# Substitutions in a nanobody designed against a Trm112 family protein

The target was a Trm112 family protein from Pseudomonadota.

Target sequence: MDTKHLDMIVCPVTKSPLQHLDSERLAQMNTAIDAGGVHNHAEQSVSESLGEALVTHDGRVIYPIVDGIPILLEEESIDWNQIVE

Starting nanobody (VHH), numbered sequentially: QVQLQESGGGLVQAGSSLRLACAATGSEFIRYLMGWYRQAPGKQRGMVAIISISGNTLYADSVKGRFTISRDNAKNTVYLQMNSLKPEDTATYYCHAVPLIPGDDWYPGPNYWGQGTQVTVSS

All structures and effects on binding were predicted computationally, not measured.

## S52T and S54N

In the binder's CDR2, Ser52 and Ser54 both hydrogen-bonded to target Asp67, and Ser52 also rested against it. With S52T and S54N in place, the binder was predicted to outbind the starting design, and it became the parent (the best design so far). Both new residues kept these interactions. Elsewhere, binder Leu33 reached target Ile71 and binder Tyr37 hydrogen-bonded to target Glu76, while some other framework contacts lapsed. The larger polar side chains may have seated the binder better.

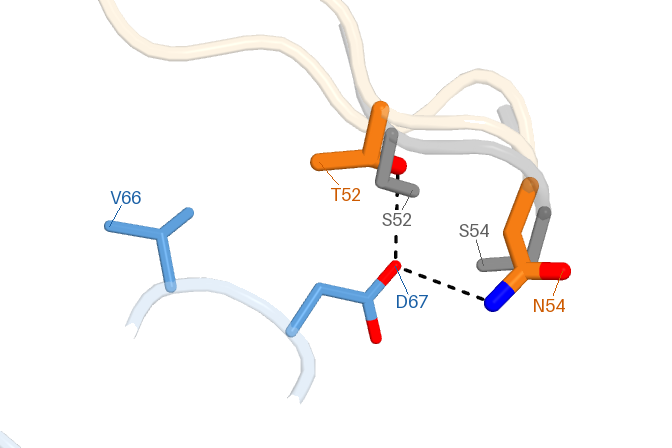
S52T and S54N near target Val66 and Asp67, with old side chains in gray, new ones in orange and target residues in blue. Each close-up shows one of several predicted models, with close polar atoms joined by dashes; the text follows the consensus of the predictions, so the two can differ.

## W106Y and G109V

In CDR3, Trp106 grazed target Gly68 and Gly109 made no lasting contact. Binding of the W106Y/G109V variant was computed to be weaker than the parent's. Tyr106 lay clear of the target and Val109 met target Leu72. Despite gains elsewhere, binder Pro108 left target Ile9 and Pro70, suggesting that the loop had been distorted.

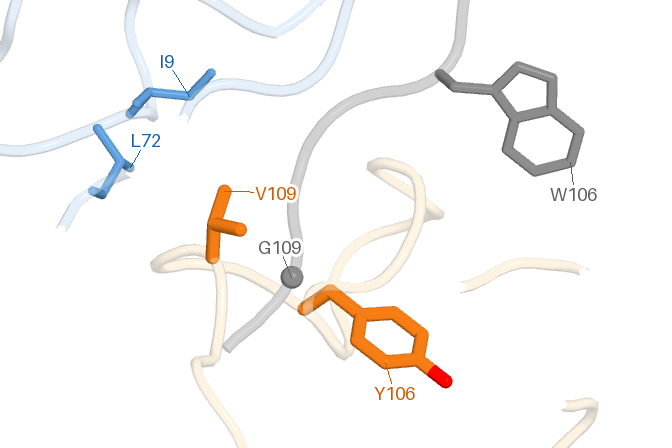
W106Y and G109V near target Ile9 and Leu72, with the parent overlaid on the new pose.

## L58I, G103Y and G109V

Leu58 in CDR2 lay against target Glu48, whereas CDR3 Gly103 and Gly109 had no stable partners. After L58I, G103Y and G109V, the binder was expected to bind far more loosely. It could not be placed reliably on the target. Replacing two glycines may have restricted backbone shapes that CDR3 needed.

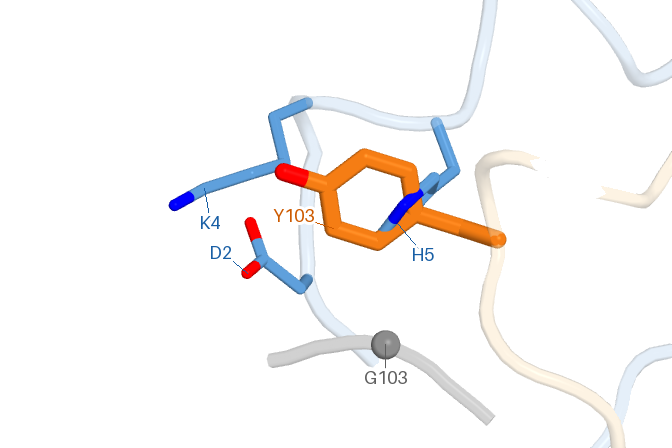
G103Y overlaid on the parent's pose, near target Asp2, Lys4 and His5.

## N54I, D105L and Y107R

Binder Asn54 hydrogen-bonded to target Asp67. In CDR3, Asp105 brushed target Asp2 and His5, and Tyr107 contacted target His5 and Met8. Together, N54I, D105L and Y107R greatly reduced predicted affinity. No dependable complex emerged. Plausibly, isoleucine forfeited a side-chain hydrogen bond while arginine brought charge to a largely nonpolar patch.

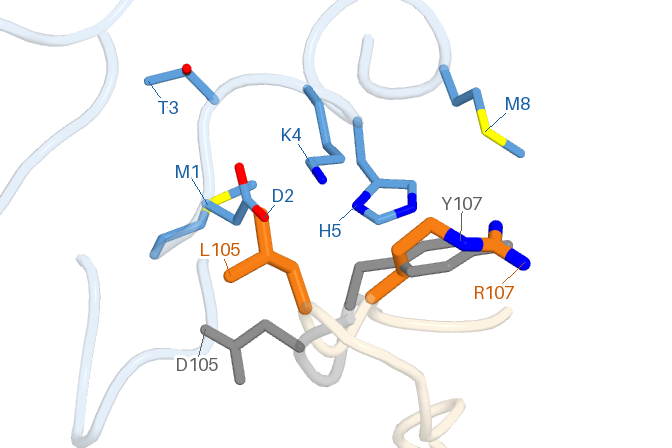
D105L and Y107R overlaid on the parent's pose, near target Asp2, Lys4, His5 and Met8.

## Y32H and D105G

Tyr32 in CDR1 had no regular target partner, and binder Asp105 only skimmed target Asp2 and His5. With Y32H and D105G in place, the binder was predicted to underperform the parent. Neither new residue engaged the target, and binder Leu58 parted from target Glu48. The effect may have been indirect, through loop shape or flexibility.

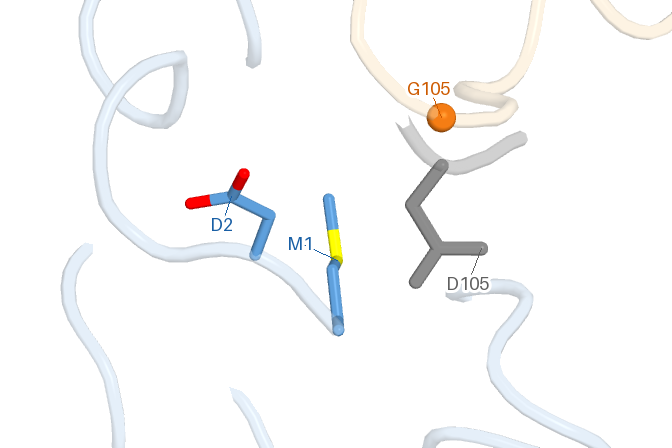
D105G near target Met1 and Asp2.

## L33F, N56R and Y107F

Leu33 in CDR1 contacted target Ile69 and Ile71, Asn56 in CDR2 grazed target Asp67, and binder Tyr107 lay on target His5 and Met8. Binding of the L33F/N56R/Y107F variant was computed to be stronger than the parent's, and all three substitutions were carried forward.

Phe33 additionally reached target Val66, Arg56 formed a salt bridge with target Asp67, and Phe107 settled on target Met8 and Ile9. Binder Leu58 lost target Glu48. A larger ring at 33 and a ring without a hydroxyl at 107 probably suited these hydrophobic surfaces, although this variant did not separate the contributions.

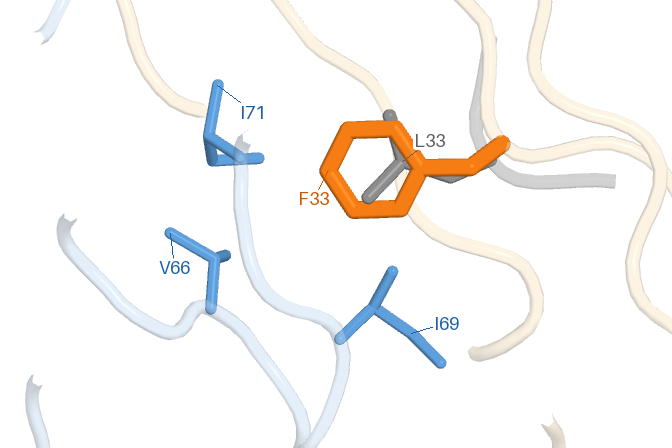
L33F near target Val66, Ile69 and Ile71.

## T52S and F107Y

Binder Thr52 leaned on and hydrogen-bonded to target Asp67, while binder Phe107 covered target Met8 and Ile9. After the reversions T52S and F107Y, much looser binding was predicted. Ser52 kept the same contacts, but Tyr107 exchanged target Ile9 for His5. Binder Ile50 and Leu58 gained target Val66 and Glu48, respectively. The restored hydroxyl may have kept the ring off the nonpolar Ile9, though a cost from T52S was not excluded.

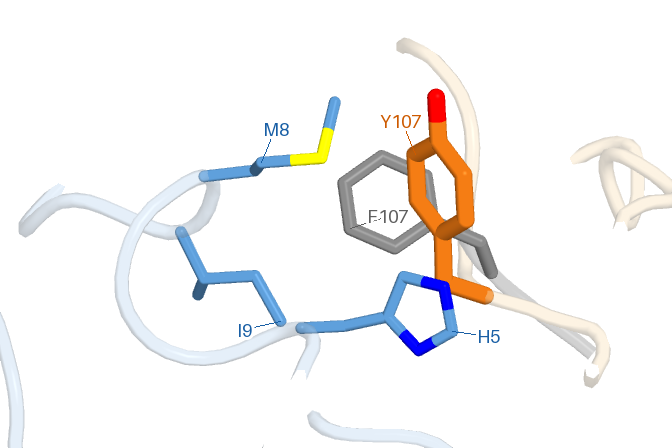
F107Y near target His5, Met8 and Ile9.

## R56K and W106Y

Binder Arg56 lay against target Asp67 in a salt bridge, and binder Trp106 made glancing contact with target Ile69. The R56K and W106Y substitutions enhanced predicted affinity, and this variant became the parent. Lys56 only brushed Asp67, and Tyr106 remained as peripheral as the tryptophan. The contacts did not explain the gain, but they suggested that the salt bridge was dispensable.

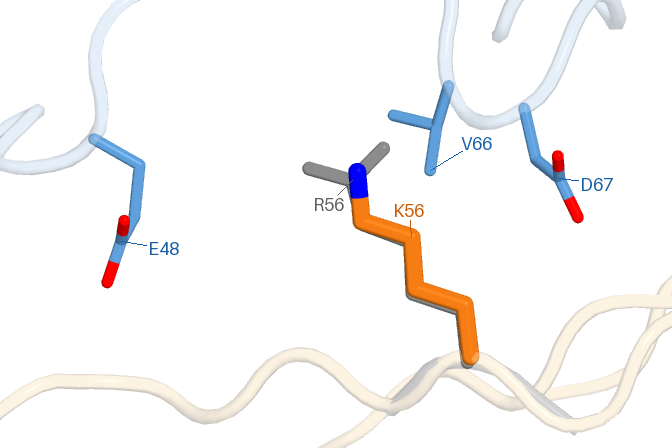
R56K near target Glu48, Val66 and Asp67.

## P102K and D105G

In CDR3, Pro102 had no persistent target contact, and Asp105 sat near the similarly charged target Asp2. With P102K and D105G in place, the binder was predicted to fall far short of the parent. Neither new residue engaged the target, and binder Phe107 lost target Met8 and Ile9. Removing a proline and adding a glycine probably loosened the loop, outweighing any relief of repulsion.

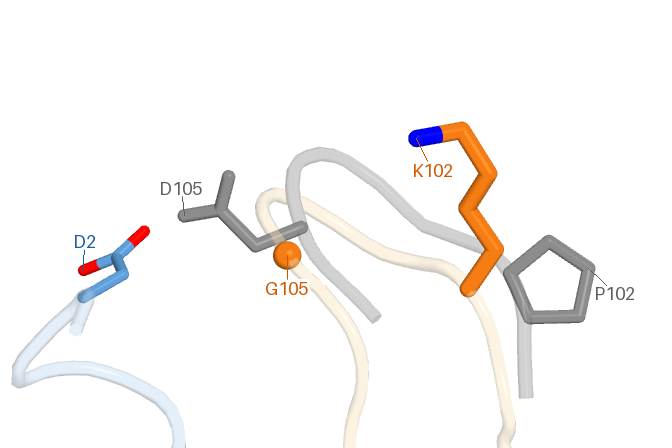
D105G and P102K, shown with target Asp2.

## T52W and F107E

Binder Thr52 hydrogen-bonded to target Asp67, and in this parent Phe107 spanned target His5, Met8 and Ile9. Modelled binding of the T52W/F107E variant was far weaker than the parent's. Its position on the target was uncertain. Tryptophan may have been too bulky beside Asp67, and glutamate too polar for the helix face.

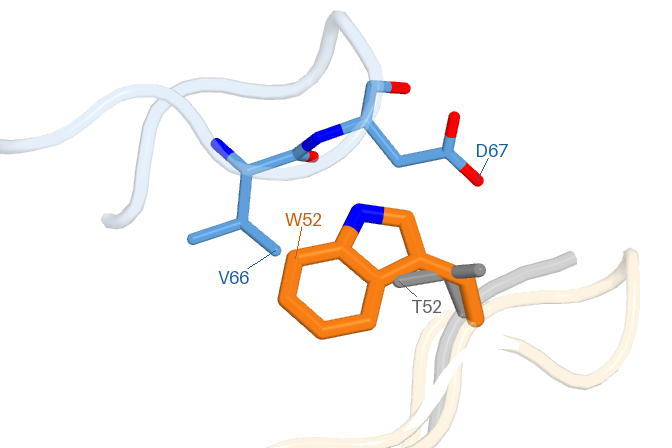
T52W overlaid on the parent's pose, near target Val66 and Asp67.

## F107Y and G109V

Binder Phe107 rested on target His5, Met8 and Ile9, while nearby Gly109 in CDR3 had no fixed partner. After F107Y and G109V, the binder was expected to hold the target far more loosely. No reliable arrangement was found. A more polar ring and a more constrained backbone could both have disturbed the fit against this helix.

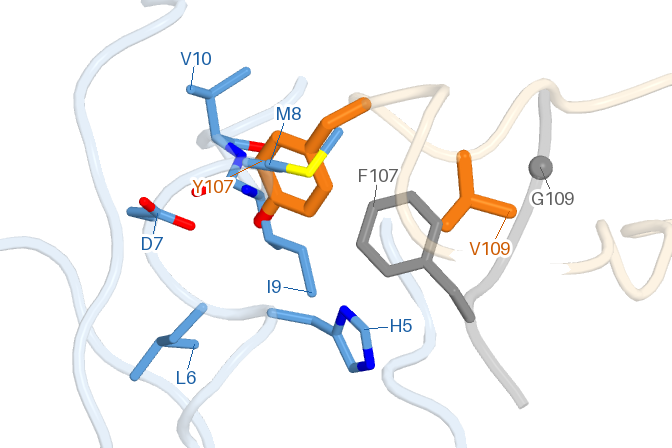
F107Y and G109V overlaid on the parent's pose, near target His5 through Val10.

## T52E and H96W

Binder Thr52 hydrogen-bonded to target Asp67, and His96 at the base of CDR3 contacted target Leu73. The T52E and H96W substitutions sharply reduced computed affinity. The modelled complex was too uncertain to interpret. Glutamate would presumably repel Asp67, and tryptophan might crowd Leu73.

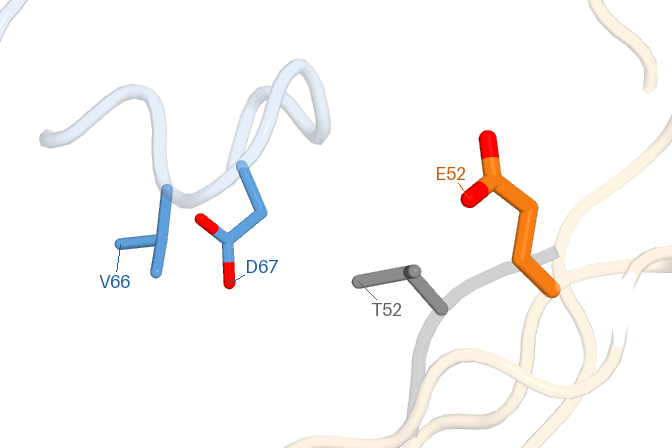
T52E near target Val66 and Asp67.

## Y32H, D105G and G109V

Binder Tyr32 and Gly109 lacked stable contacts, and binder Asp105 lay near target Asp2. With Y32H, D105G and G109V in place, the binder was predicted to underperform the parent by a wide margin. No trustworthy placement resulted. Adding a glycine on one side of binder Phe107 and removing one on the other may have reshaped CDR3.

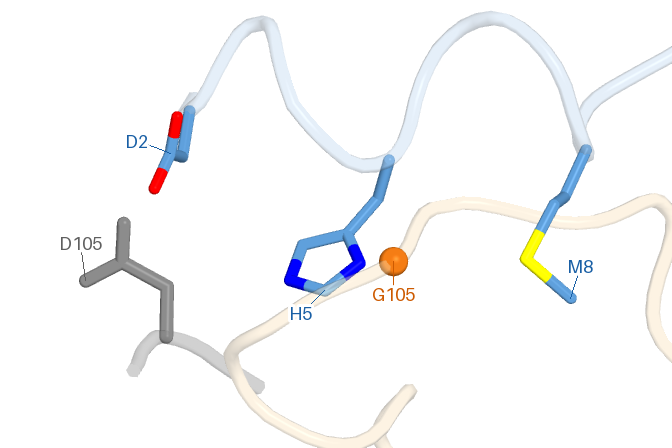
D105G overlaid on the parent's pose, near target Asp2, His5 and Met8.

## Y32H, F107Y and G109V

Of binder Tyr32, Phe107 and Gly109, only Phe107 consistently touched the target, at His5, Met8 and Ile9. Predicted binding of the Y32H/F107Y/G109V variant was much weaker than the parent's. Its binding mode was unresolved. F107Y and G109V had already produced a large loss together, so no effect could be assigned to Y32H.

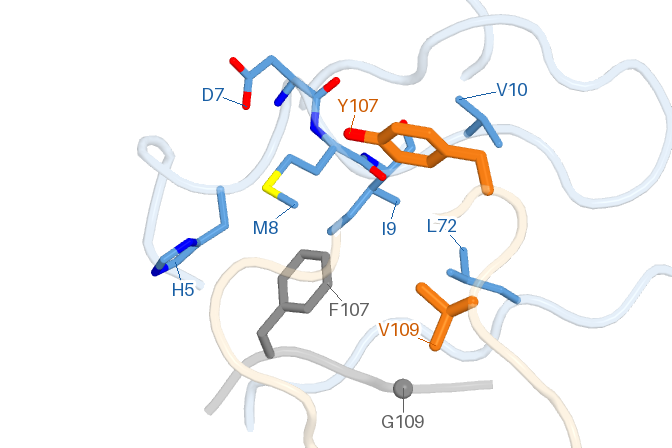
F107Y and G109V overlaid on the parent's pose, near target His5, Met8, Ile9 and Leu72.

## D105G and F107Y

Binder Asp105 neighbored target Asp2, and binder Phe107 covered target His5, Met8 and Ile9. After D105G and F107Y, binding was expected to be far looser. Gly105 made no lasting contact, and Tyr107 merely grazed Met8. A more mobile loop bearing a more polar ring seemed unable to hold the helix.

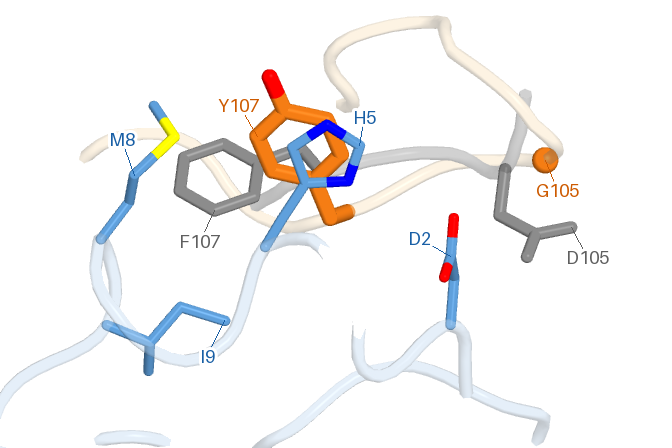
F107Y and D105G near target Asp2, His5, Met8 and Ile9.

## D105R and N111D

In CDR3, Asp105 lay close to target Asp2, while Asn111 hydrogen-bonded to the backbone of target Leu72 and touched target Leu73. The D105R and N111D substitutions greatly lowered predicted affinity. The variant could not be positioned with confidence. Arginine might have complemented Asp2 but repelled target Lys4, and aspartate lacks the amide donor that probably bonded to Leu72.

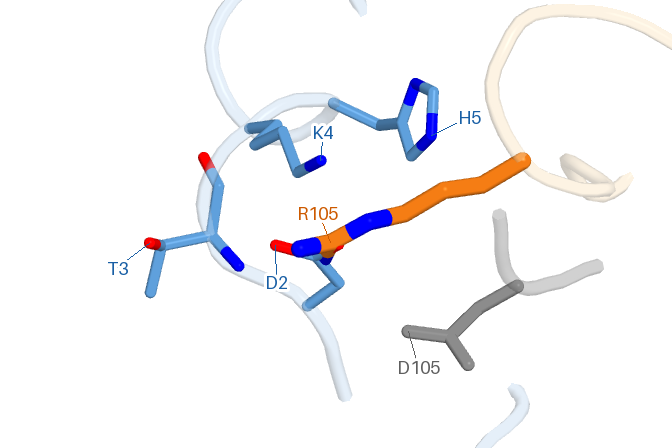
D105R overlaid on the parent's pose, near target Asp2, Thr3, Lys4 and His5.

## F33L, P102K and F107Y

Binder Phe33 covered target Val66, Ile69 and Ile71. In CDR3, Pro102 had no regular partner and Phe107 met target His5, Met8 and Ile9. With F33L, P102K and F107Y in place, the binder was predicted to trail the parent badly. Leu33 lost Val66, Tyr107 lost Ile9, and binder Tyr37 lost its hydrogen bond to target Glu76. Reduced coverage of both hydrophobic patches was a likely cause.

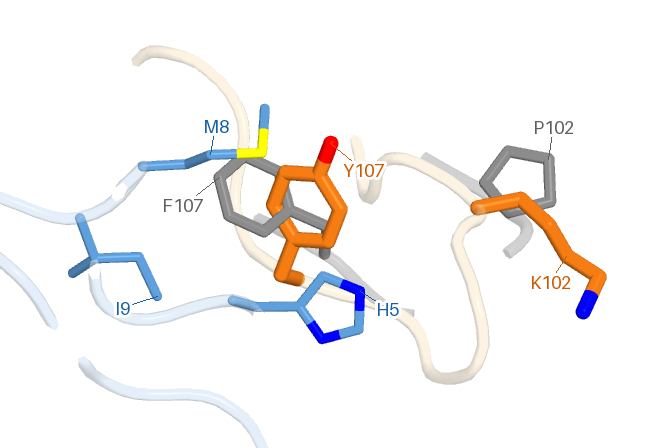
F107Y and P102K, shown with target His5, Met8 and Ile9.

## F33L, D105G and F107Y

Binder Phe33 and Phe107 occupied those two patches, with binder Asp105 near target Asp2. Computed binding of the F33L/D105G/F107Y variant was far weaker than the parent's. The binder shifted, bringing Leu33 to target Trp80, Tyr107 to target Asp58 and Arg60, and Gly105 just within reach of target Arg60 and Asn81. Polar links to target Asp67, Glu75 and Glu76 were lost, suggesting that the weakened anchors no longer held the original orientation.

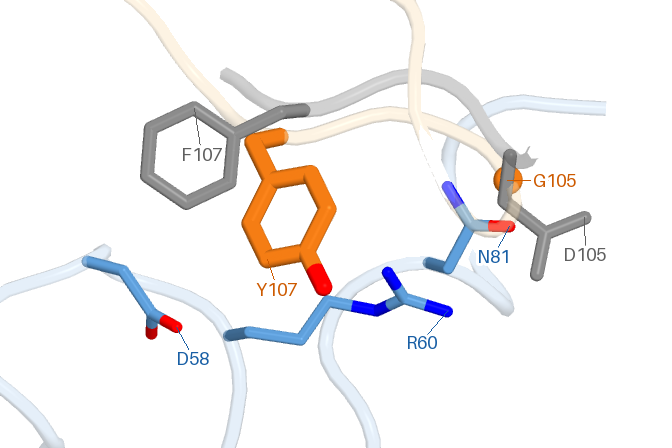
F107Y and D105G near target Asp58, Arg60 and Asn81, with the parent overlaid on the new pose.

## D104T, Y106N and F107N

In CDR3, Asp104 formed a salt bridge with target Lys4 close to target Asp2, Tyr106 skimmed target Ile69, and Phe107 lay on target His5, Met8 and Ile9. The D104T, Y106N and F107N substitutions strongly reduced predicted affinity. No well-defined complex was obtained. Losing both the charge pair and the aromatic surface probably left CDR3 little purchase on the helix.

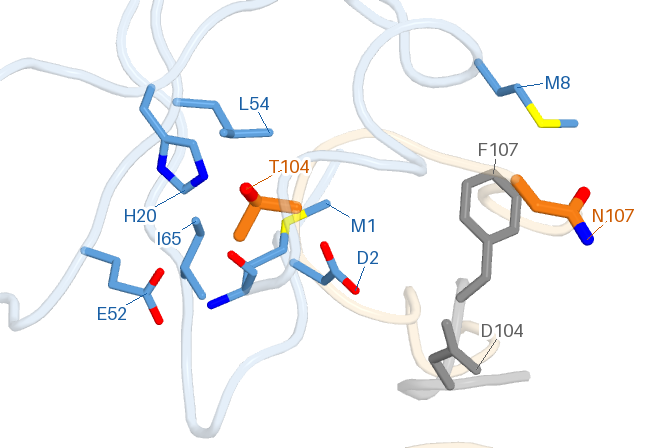
F107N and D104T overlaid on the parent's pose, with target residues including Met1, Asp2 and Met8.

## The resulting design

The best design overall was the R56K/W106Y variant, which differed from the start by L33F, S52T, S54N, N56K, W106Y and Y107F. It was predicted to bind far better than the starting nanobody, and its interface was modelled with moderate confidence.

Final sequence: QVQLQESGGGLVQAGSSLRLACAATGSEFIRYFMGWYRQAPGKQRGMVAIITINGKTLYADSVKGRFTISRDNAKNTVYLQMNSLKPEDTATYYCHAVPLIPGDDYFPGPNYWGQGTQVTVSS

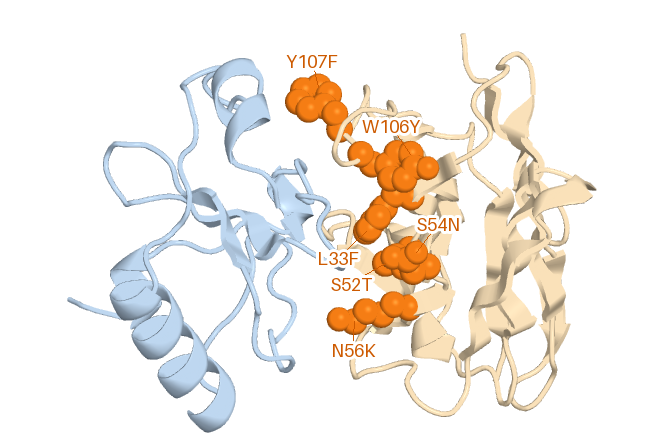
The final complex, with the target in pale blue, the binder in pale orange and side chains that differ from the start as orange spheres.

## What the predictions favored

The predictions favored two nonpolar aromatic anchors on the binder: Phe33 on target Val66, Ile69 and Ile71, and Phe107 on target His5, Met8 and Ile9. Beside target Asp67 they favored compact, neutral hydrogen-bond donors, binder Thr52 and Asn54, without requiring a salt bridge from position 56.

Retained contacts completed the interface. Binder His96, Asn111 and Trp113 surrounded target Leu73, with Asn111 also bonding to the target backbone. Framework Arg45 and Lys64 paired with target Glu75 and Glu48, binder Tyr37 bonded to target Glu76, and binder Asp104 paired with target Lys4.

The predictions disfavored polar or charged replacements for binder Phe107, even tyrosine, and bulky or acidic residues at binder position 52. They also favored keeping CDR3 Pro102, Asp105 and Gly109, which made little direct contact but may have shaped the loop that presented Phe107. Because every variant carried several substitutions, these preferences were inferred from combinations, and none was established alone.